The starting design is a nanobody modelled against a phage tail assembly protein from Pseudomonadota. All structures and changes in binding here are predicted, not measured. Numbering runs sequentially along each chain.

Target: MSMTAKNDLKPKTDKPSVDLEVPLNTPSGVVNTITFRRGKAKDMMAAQRIESDPARRELVLMTMLAEEKLTPEDLEELDLADLAEVQAAFQSLFLRSTRQRDAVGSEGAAG

Starting design: EVQLVESGGGLVQPGGSLRLSCAASGFSIIYSYMYWVRQAPGKGLEWVSEIYGITGDTKYADSVEGRFTISRDNAKNTLYLQMNSLRPEDTAVYYCAKNSRRGDESGGLRISRGQGTLVTVSS

The two are predicted to dock like this:
């Protein structure tokens, strides 16, 4: 535990993704990775109209933002450890990217 | 119990149009990938089109892209196929179909479908 636990597996990205430990079998094929695009307010509003239960609404929104062909029923079959990672990746979509701007800085672009 | 009832088929001349409907019951189409498939005389099933109920995202077979439009009305639990610029090779029995999940991977589309609706394109 005393070794450096720096993990370079945390890149800042617009498309957070999770490699599943237990692949999902779906009618459309085997899914090994779930990748999310950035969402917009309209996606959330659509999910709220479709589903009133917060837990089910989260699954609905995940299927809207996932690049892979998934349904809420497919996500219900996720291994619990994978679900935890998928939820973390999904929640990262709500983080502001101000640190990315600081790293790239318009100051650098101009000069 | 899952039920799918197709309607709207008929006899039409080449270049004509038809709109097919599929009334679904026993499940909600909004959470599903829904499909139109067809079977021409003496042939196997051919995928025509698909739609995801939540997003409305669609895909089409190359042979029908630009001529056919799949859509759904989630409130009526109904799937549609608007077929324009029909050709004799579009003659087939058309079925709507629902994704089926199996637990272990064998993959393919499992058809929950009704009797189908016949479309005949002939001069």
């Amino acid at each position: 535990m005393s070794m450096t636990a720096k993990n370079d597996l945390k890149p800042k990205t617009d498309k957070p993704s999770v490699d599943l430990e237990v692949p999902l079998n779906t009618p459309s094929g085997v899914v090994n990775t779930i990748t999310f695009r950035r969402g917009k307010a309209k996606d959330m509003m659509a999910a709220q109209r479709i589903e009133s239960d917060p837990a089910r609404r989260e699954l609905v929104l995940m299927t809207m933002l996932a690049e892979e062909k998934l349904t809420p029923e497919d996500l219900e079959e996720l291994d619990l450890a994978d679900l935890a990672e998928v939820q973390a990746a999904f929640q990262s979509l709500f983080l502001r990217s101000t640190r990315q701007r600081d790293a790239v800085g318009s100051e650098g672009a101009a000069g | 119990e899952v039920q799918l009832v197709e309607s709207g088929g008929g006899l039409v001349q080449p270049g004509g149009s038809l709109r097919l409907s599929c009334a679904a019951s026993g499940f909600s189409i909004i959470y599903s990938y829904m499909y139109w498939v067809r079977q021409a005389p003496g042939k196997g099933l051919e995928w025509v089109s698909e739609i995801y109920g939540i997003t409305g995202d669609t895909k089409y077979a190359d042979s029908v892209e630009g001529r056919f439009t799949i859509s759904r009305d989630n409130a009526k639990n109904t799937l549609y196929l608007q077929m324009n610029s029909l050709r004799p090779e579009d003659t087939a029995v058309y079925y709507c179909a629902k994704n089926s999940r199996r637990g272990d991977e064998s993959g393919g589309l499992r058809i929950s479908r009704g009797q189908g609706t016949l479309v005949t394109v002939s001069s």

The binder's I30 and Y31 (CDR1) and I54 and T55 (CDR2) cover a hydrophobic patch formed by target I50, V60, M64 and P72. Binder Y33, E50 and Y52 meet target T63, K69 and T71. In CDR3, N99 and R101 rest on target P27, and R101 also reaches the target's acidic E73, D74 and E77. Each design makes replacements in the parent, the best binder so far.

## Design 1

Q: I54 sits in the hydrophobic patch, and G108 grazes target P27. What does I54L+G108M do?

A: It ranks far worse, with no reliable pose. Leucine may fit the patch poorly, or methionine may crowd the target loop; the two cannot be separated.

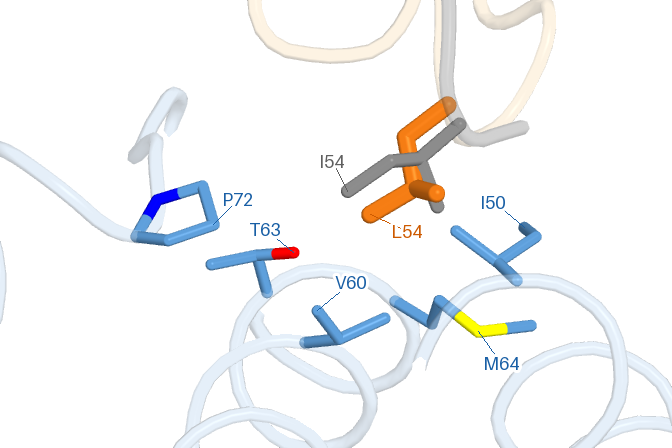
I54L beside target I50, V60, M64 and P72, with the old side chain gray, the new one orange and target residues blue. Each close-up shows one of several predicted models, with close polar atoms joined by dashes; only those that persist from model to model count as bonds in the text.

## Design 2

Q: Neither D104 nor E105 holds a target contact. How does D104S+E105G fare?

A: It ranks about level, and the parent stays. Neither new residue engages the target, so these charges seem dispensable.

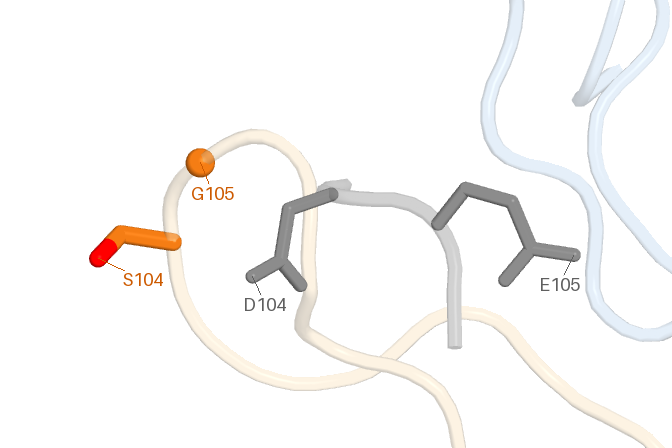
D104S+E105G, with the old binder laid onto the new pose.

## Design 3

Q: D57 has no lasting contact with the target. What follows from D57I?

A: A predicted gain, making this the parent. I57 has no lasting contact either, so the contacts do not explain the result.

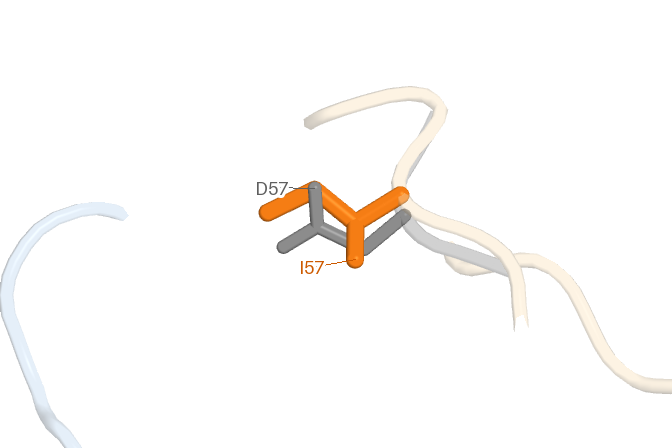
D57I, with no target residue near enough to draw.

## Design 4

Q: Y31 lies against target I50 and V60 and hydrogen-bonds to target E51. What happens with Y31Q?

A: The predicted loss is large. Q31 bonds to target E51 and R56 and touches P72, but leaves I50 and V60. A hydrogen bond from binder Y35 to target K69 also goes. Polar bonds apparently cannot replace an aromatic ring covering hydrophobic surface.

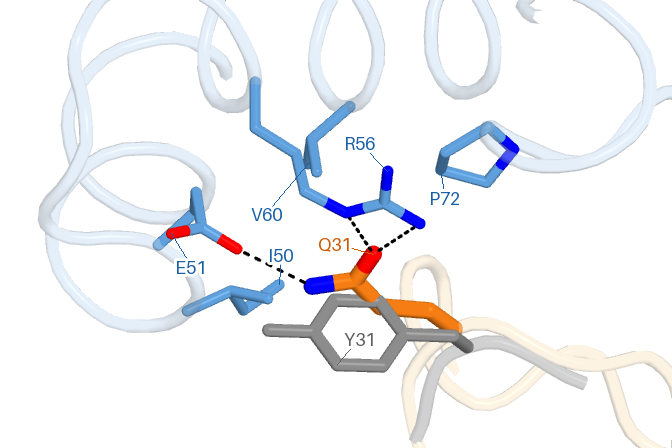
Y31Q among target I50, E51, R56, V60 and P72.

## Design 5

Q: R101 bonds to the target's N25 backbone, touches its E73 and forms a salt bridge with its D74. How does R101Y compare?

A: The ranking is essentially unchanged, and the parent stays. Y101 lies against target E73 and D74, while binder Y52 gains contact with target T71. Packing may offset the lost salt bridge.

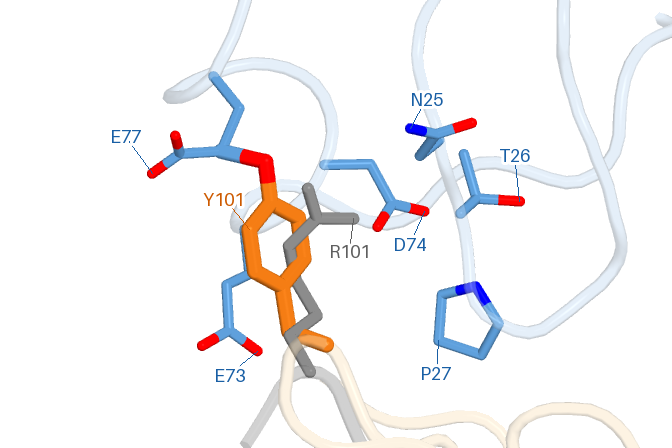
R101Y near target N25, E73 and D74.

## Design 6

Q: I30 rests on target I50, and G108 skims target P27. What comes of I30R+G108R?

A: It ranks worse. R30 still touches target I50, but R108 finds no steady partner. Binder I54 loses target I50, and Y35 loses target K69. Charge may disturb the hydrophobic patch, though either arginine could be responsible.

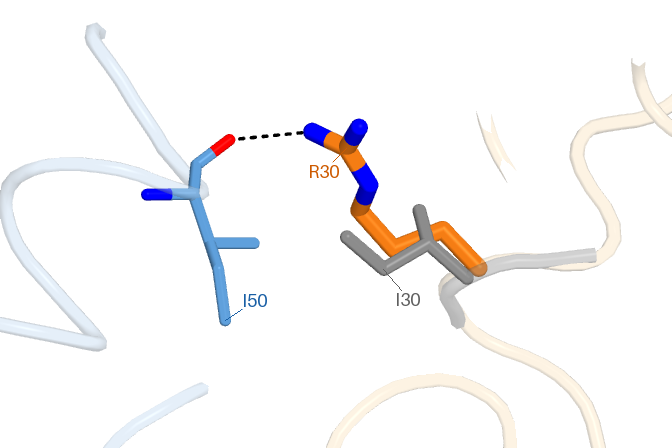
I30R beside target I50.

## Design 7

Q: T55 leans on target M64. What is the effect of T55R?

A: It is expected to reduce affinity. R55 holds no contact, and the pose shifts: binder Y31 trades target I50 for T71 and P72, while binder Y33 and Y35 lose target K69. The long, charged side chain probably fits poorly where threonine sits.

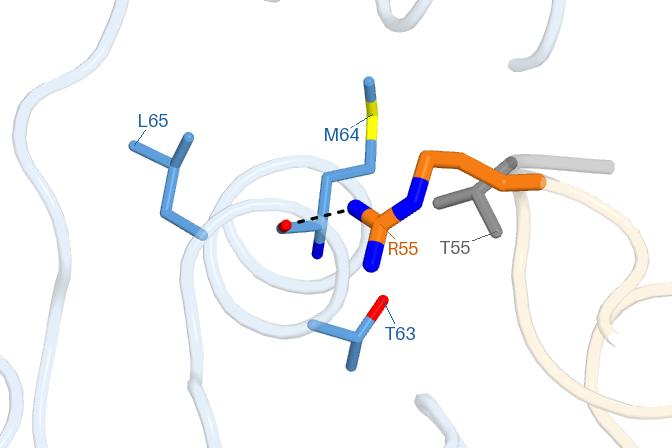
T55R near target T63, M64 and L65.

## Design 8

Q: Y33 lies against target K69 and T71. How does Y33L rank?

A: Far worse, and no convincing pose emerges. Hydrophobicity alone seems insufficient; the flat ring may be what suits these two side chains.

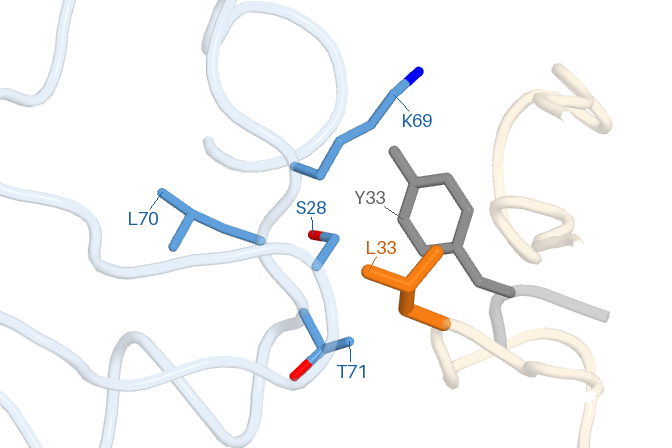
Y33L beside target K69, L70 and T71.

## Design 9

Q: Binder E50 forms a salt bridge with target K69, and R101 contacts target N25, E73 and D74. What does E50H+R101Y bring?

A: A large predicted loss, without a dependable pose. Since R101Y alone is neutral, suspicion falls on E50H, which removes the negative charge facing the lysine.

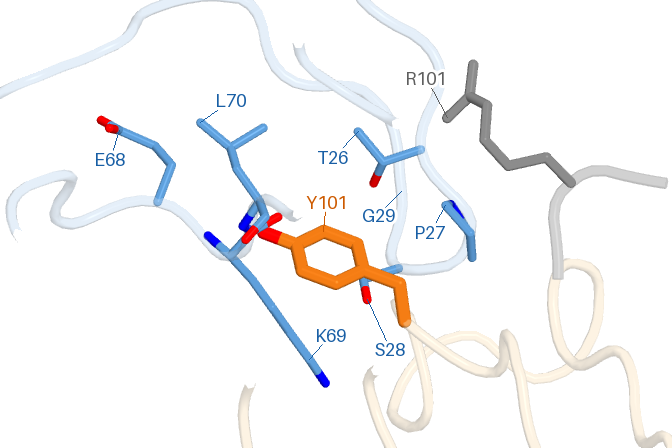
R101Y, with the variant laid onto the earlier pose and target T26, P27 and K69 drawn.

## Design 10

Q: I29 has no steady target partner, while T55 touches target M64. How does I29L+T55D fare?

A: It ranks worse. L29 stays unengaged, but in a shifted pose D55 pairs with target K69, and binder E50 loses that salt bridge. The new acid may compete for the lysine, although T55D is not tested alone.

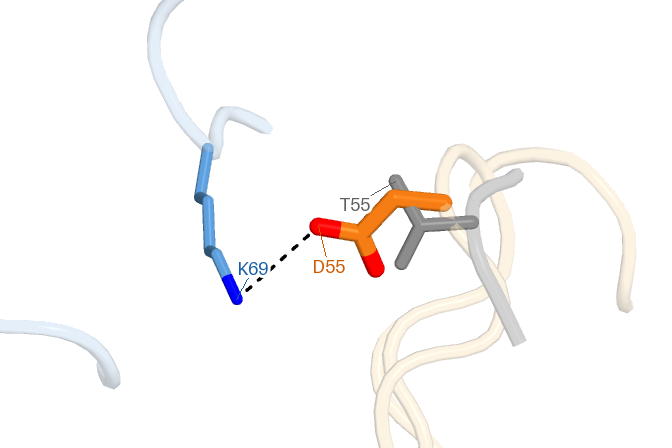
T55D and target K69, with the old binder laid onto the new pose.

## Design 11

Q: N99 rests on target P27, and R101 meets target N25, E73 and D74. What results from N99I+R101N?

A: A predicted loss. I99 keeps target P27, while N101 keeps the bond to target N25, touches E77 and hydrogen-bonds to D74. Binder K98 gains a salt bridge with target E73, but Y35 loses target K69. Asparagine may cover the acidic helix less well, though I99 could share the blame.

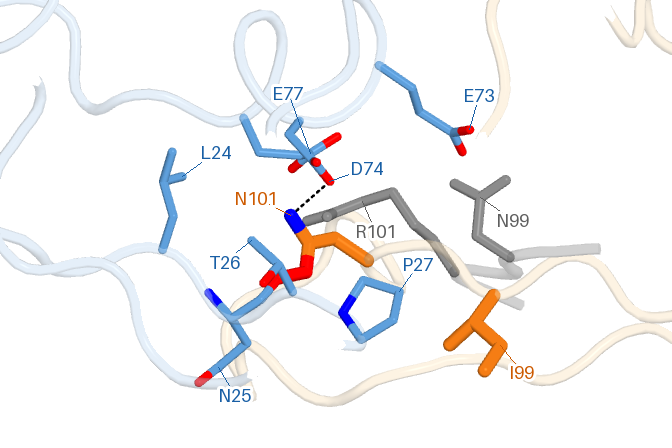
N99I+R101N near target N25, P27, D74 and E77.

## Design 12

Q: I30 touches target I50, and N99 touches target P27. Where does I30V+N99R rank?

A: Far worse than the parent. Both contacts survive, yet binder Y35 loses its bond to target K69, and binder K59 comes close to that lysine. Repulsion may contribute, but neither replacement is isolated.

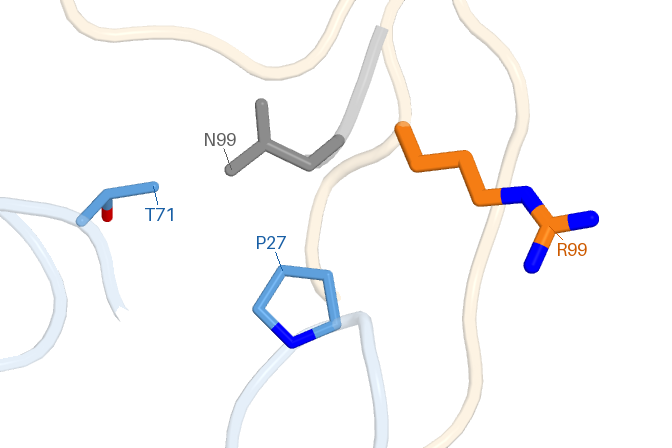
N99R with target P27 and T71.

## Design 13

Q: R101 engages target N25, E73 and D74, while L109 has no regular contact. What does R101Y+L109I do?

A: It ranks better and becomes the parent. Y101 lies against target T26, P27 and E73 and hydrogen-bonds to D74. I109 only brushes target P27, but binder R110 now rests on that proline and bonds to it backbone to backbone. As R101Y alone is neutral, L109I probably helps seat CDR3, perhaps together with the tyrosine.

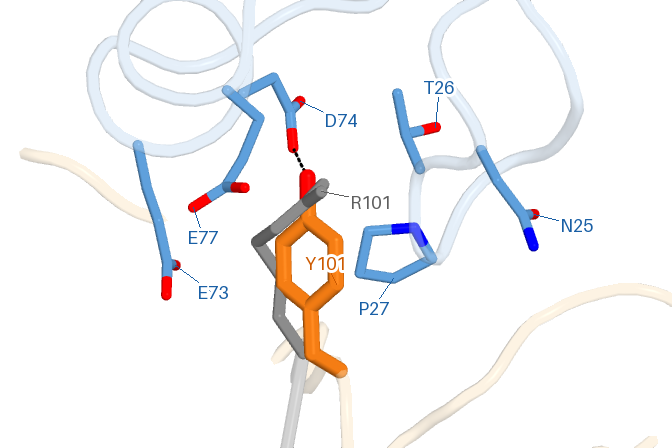
R101Y among target T26, P27, E73 and D74.

## Design 14

Q: Y52 hydrogen-bonds to target T63 and touches T71; Y101 spans target T26, P27, E73 and D74. What about Y52P+Y101L?

A: It is expected to reduce affinity sharply, and no reliable pose is found. Both replacements remove a ring and a hydroxyl, and proline may distort CDR2; either could account for the loss.

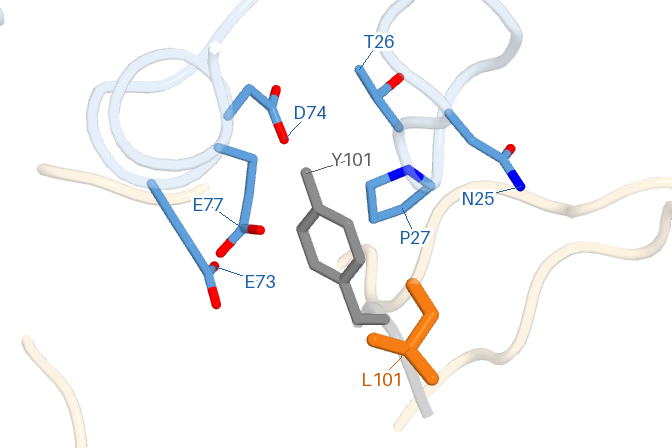
Y101L near target T26, P27, E73 and D74, with the variant laid onto the earlier pose.

## Design 15

Q: Y33 contacts target K69 and T71, and G108 lightly touches target P27 and S28. How does Y33D+G108L compare?

A: It ranks far worse, leaving the pose uncertain. As with Y33L, losing the ring is a likely cause, even with an acid available to the lysine. Bulk at binder position 108 may also hurt.

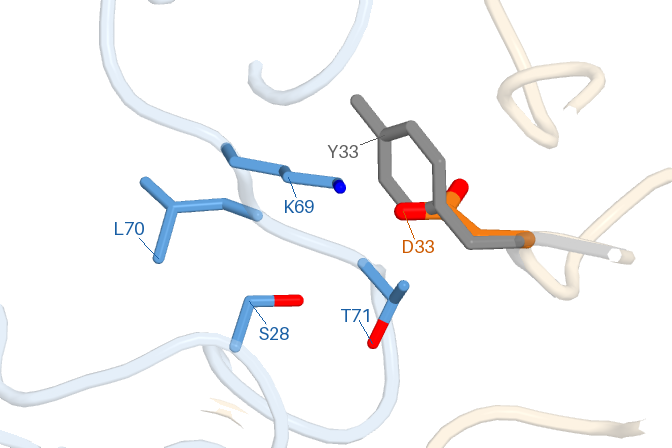
Y33D near target K69 and T71, with the variant laid onto the earlier pose.

## Design 16

Q: R102 and S106 both lack steady target contacts. What follows from R102K+S106V?

A: The pair is expected to enhance affinity and is carried forward. Neither new residue engages the target, but binder R110 gains a hydrogen bond to the target's T26 backbone. An indirect adjustment of CDR3 is plausible.

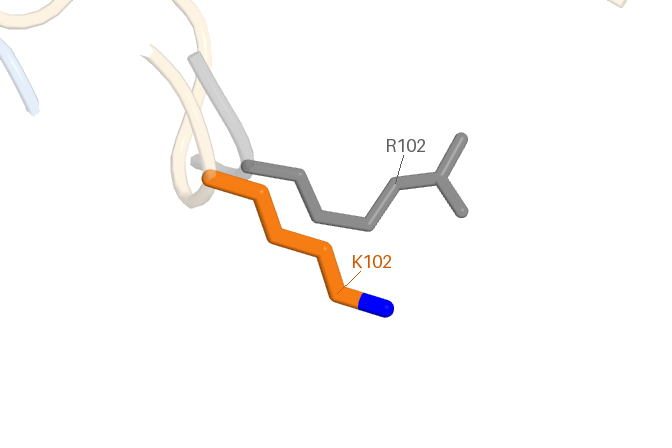
R102K, with no target residue near enough to draw.

## Design 17

Q: R110 bonds to the backbone of target N25, T26 and P27 and lies against the proline. What does R110L change?

A: The ranking holds about level, so the parent stays. L110 keeps the packing and backbone bond with target P27. The other two bonds go, as does binder Y101's contact with target T26. The proline contact may matter more than arginine's polar tip.

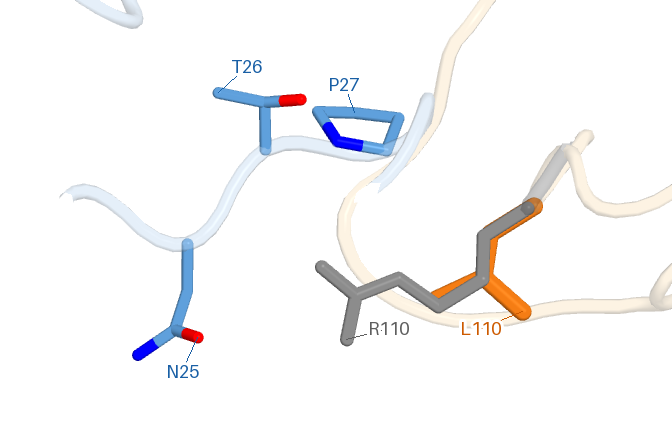
R110L beside target N25, T26 and P27.

## What this target wants

The best is design 16, which carries D57I+R101Y+R102K+S106V+L109I and ranks far better than the start, with a confidently predicted interface.

Final design: EVQLVESGGGLVQPGGSLRLSCAASGFSIIYSYMYWVRQAPGKGLEWVSEIYGITGITKYADSVEGRFTISRDNAKNTLYLQMNSLRPEDTAVYYCAKNSYKGDEVGGIRISRGQGTLVTVSS

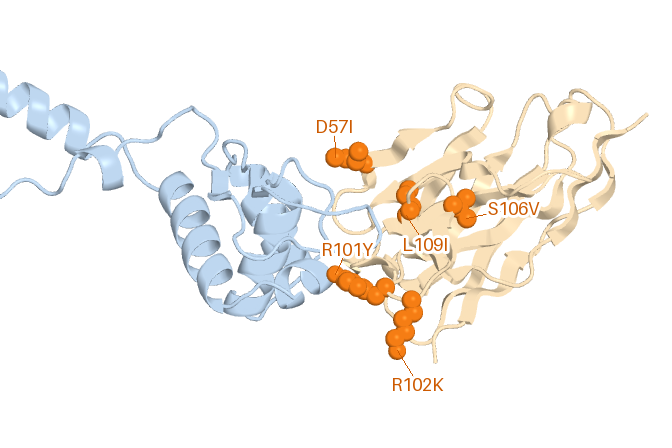
The final complex, with the target pale blue, the binder pale orange and side chains that differ from the start as orange spheres.

The predictions favor keeping the original CDR1 and CDR2 contacts. The hydrophobic patch around target I50 and M64 suits aliphatic I30 and I54, aromatic Y31 and small, uncharged T55 on the binder. Target K69 suits the ring of Y33 and the charge of E50, while Y52 hydrogen-bonds to target T63. The evidence is most direct for Y31, Y33 and T55, each replaced alone.

In CDR3, they favor a large side chain that can hydrogen-bond at 101, best as tyrosine alongside I109, with N99 and residue 110 against target P27. Arginine and leucine both serve at 110. Positions without steady contacts deserve exploring, since every predicted gain involves one.

They disfavor removing the CDR1 contact rings, placing either charge at 55, or giving up the salt bridge from E50. Enlarging G108 and replacing N99 also accompany predicted losses, though only ever tested with another replacement.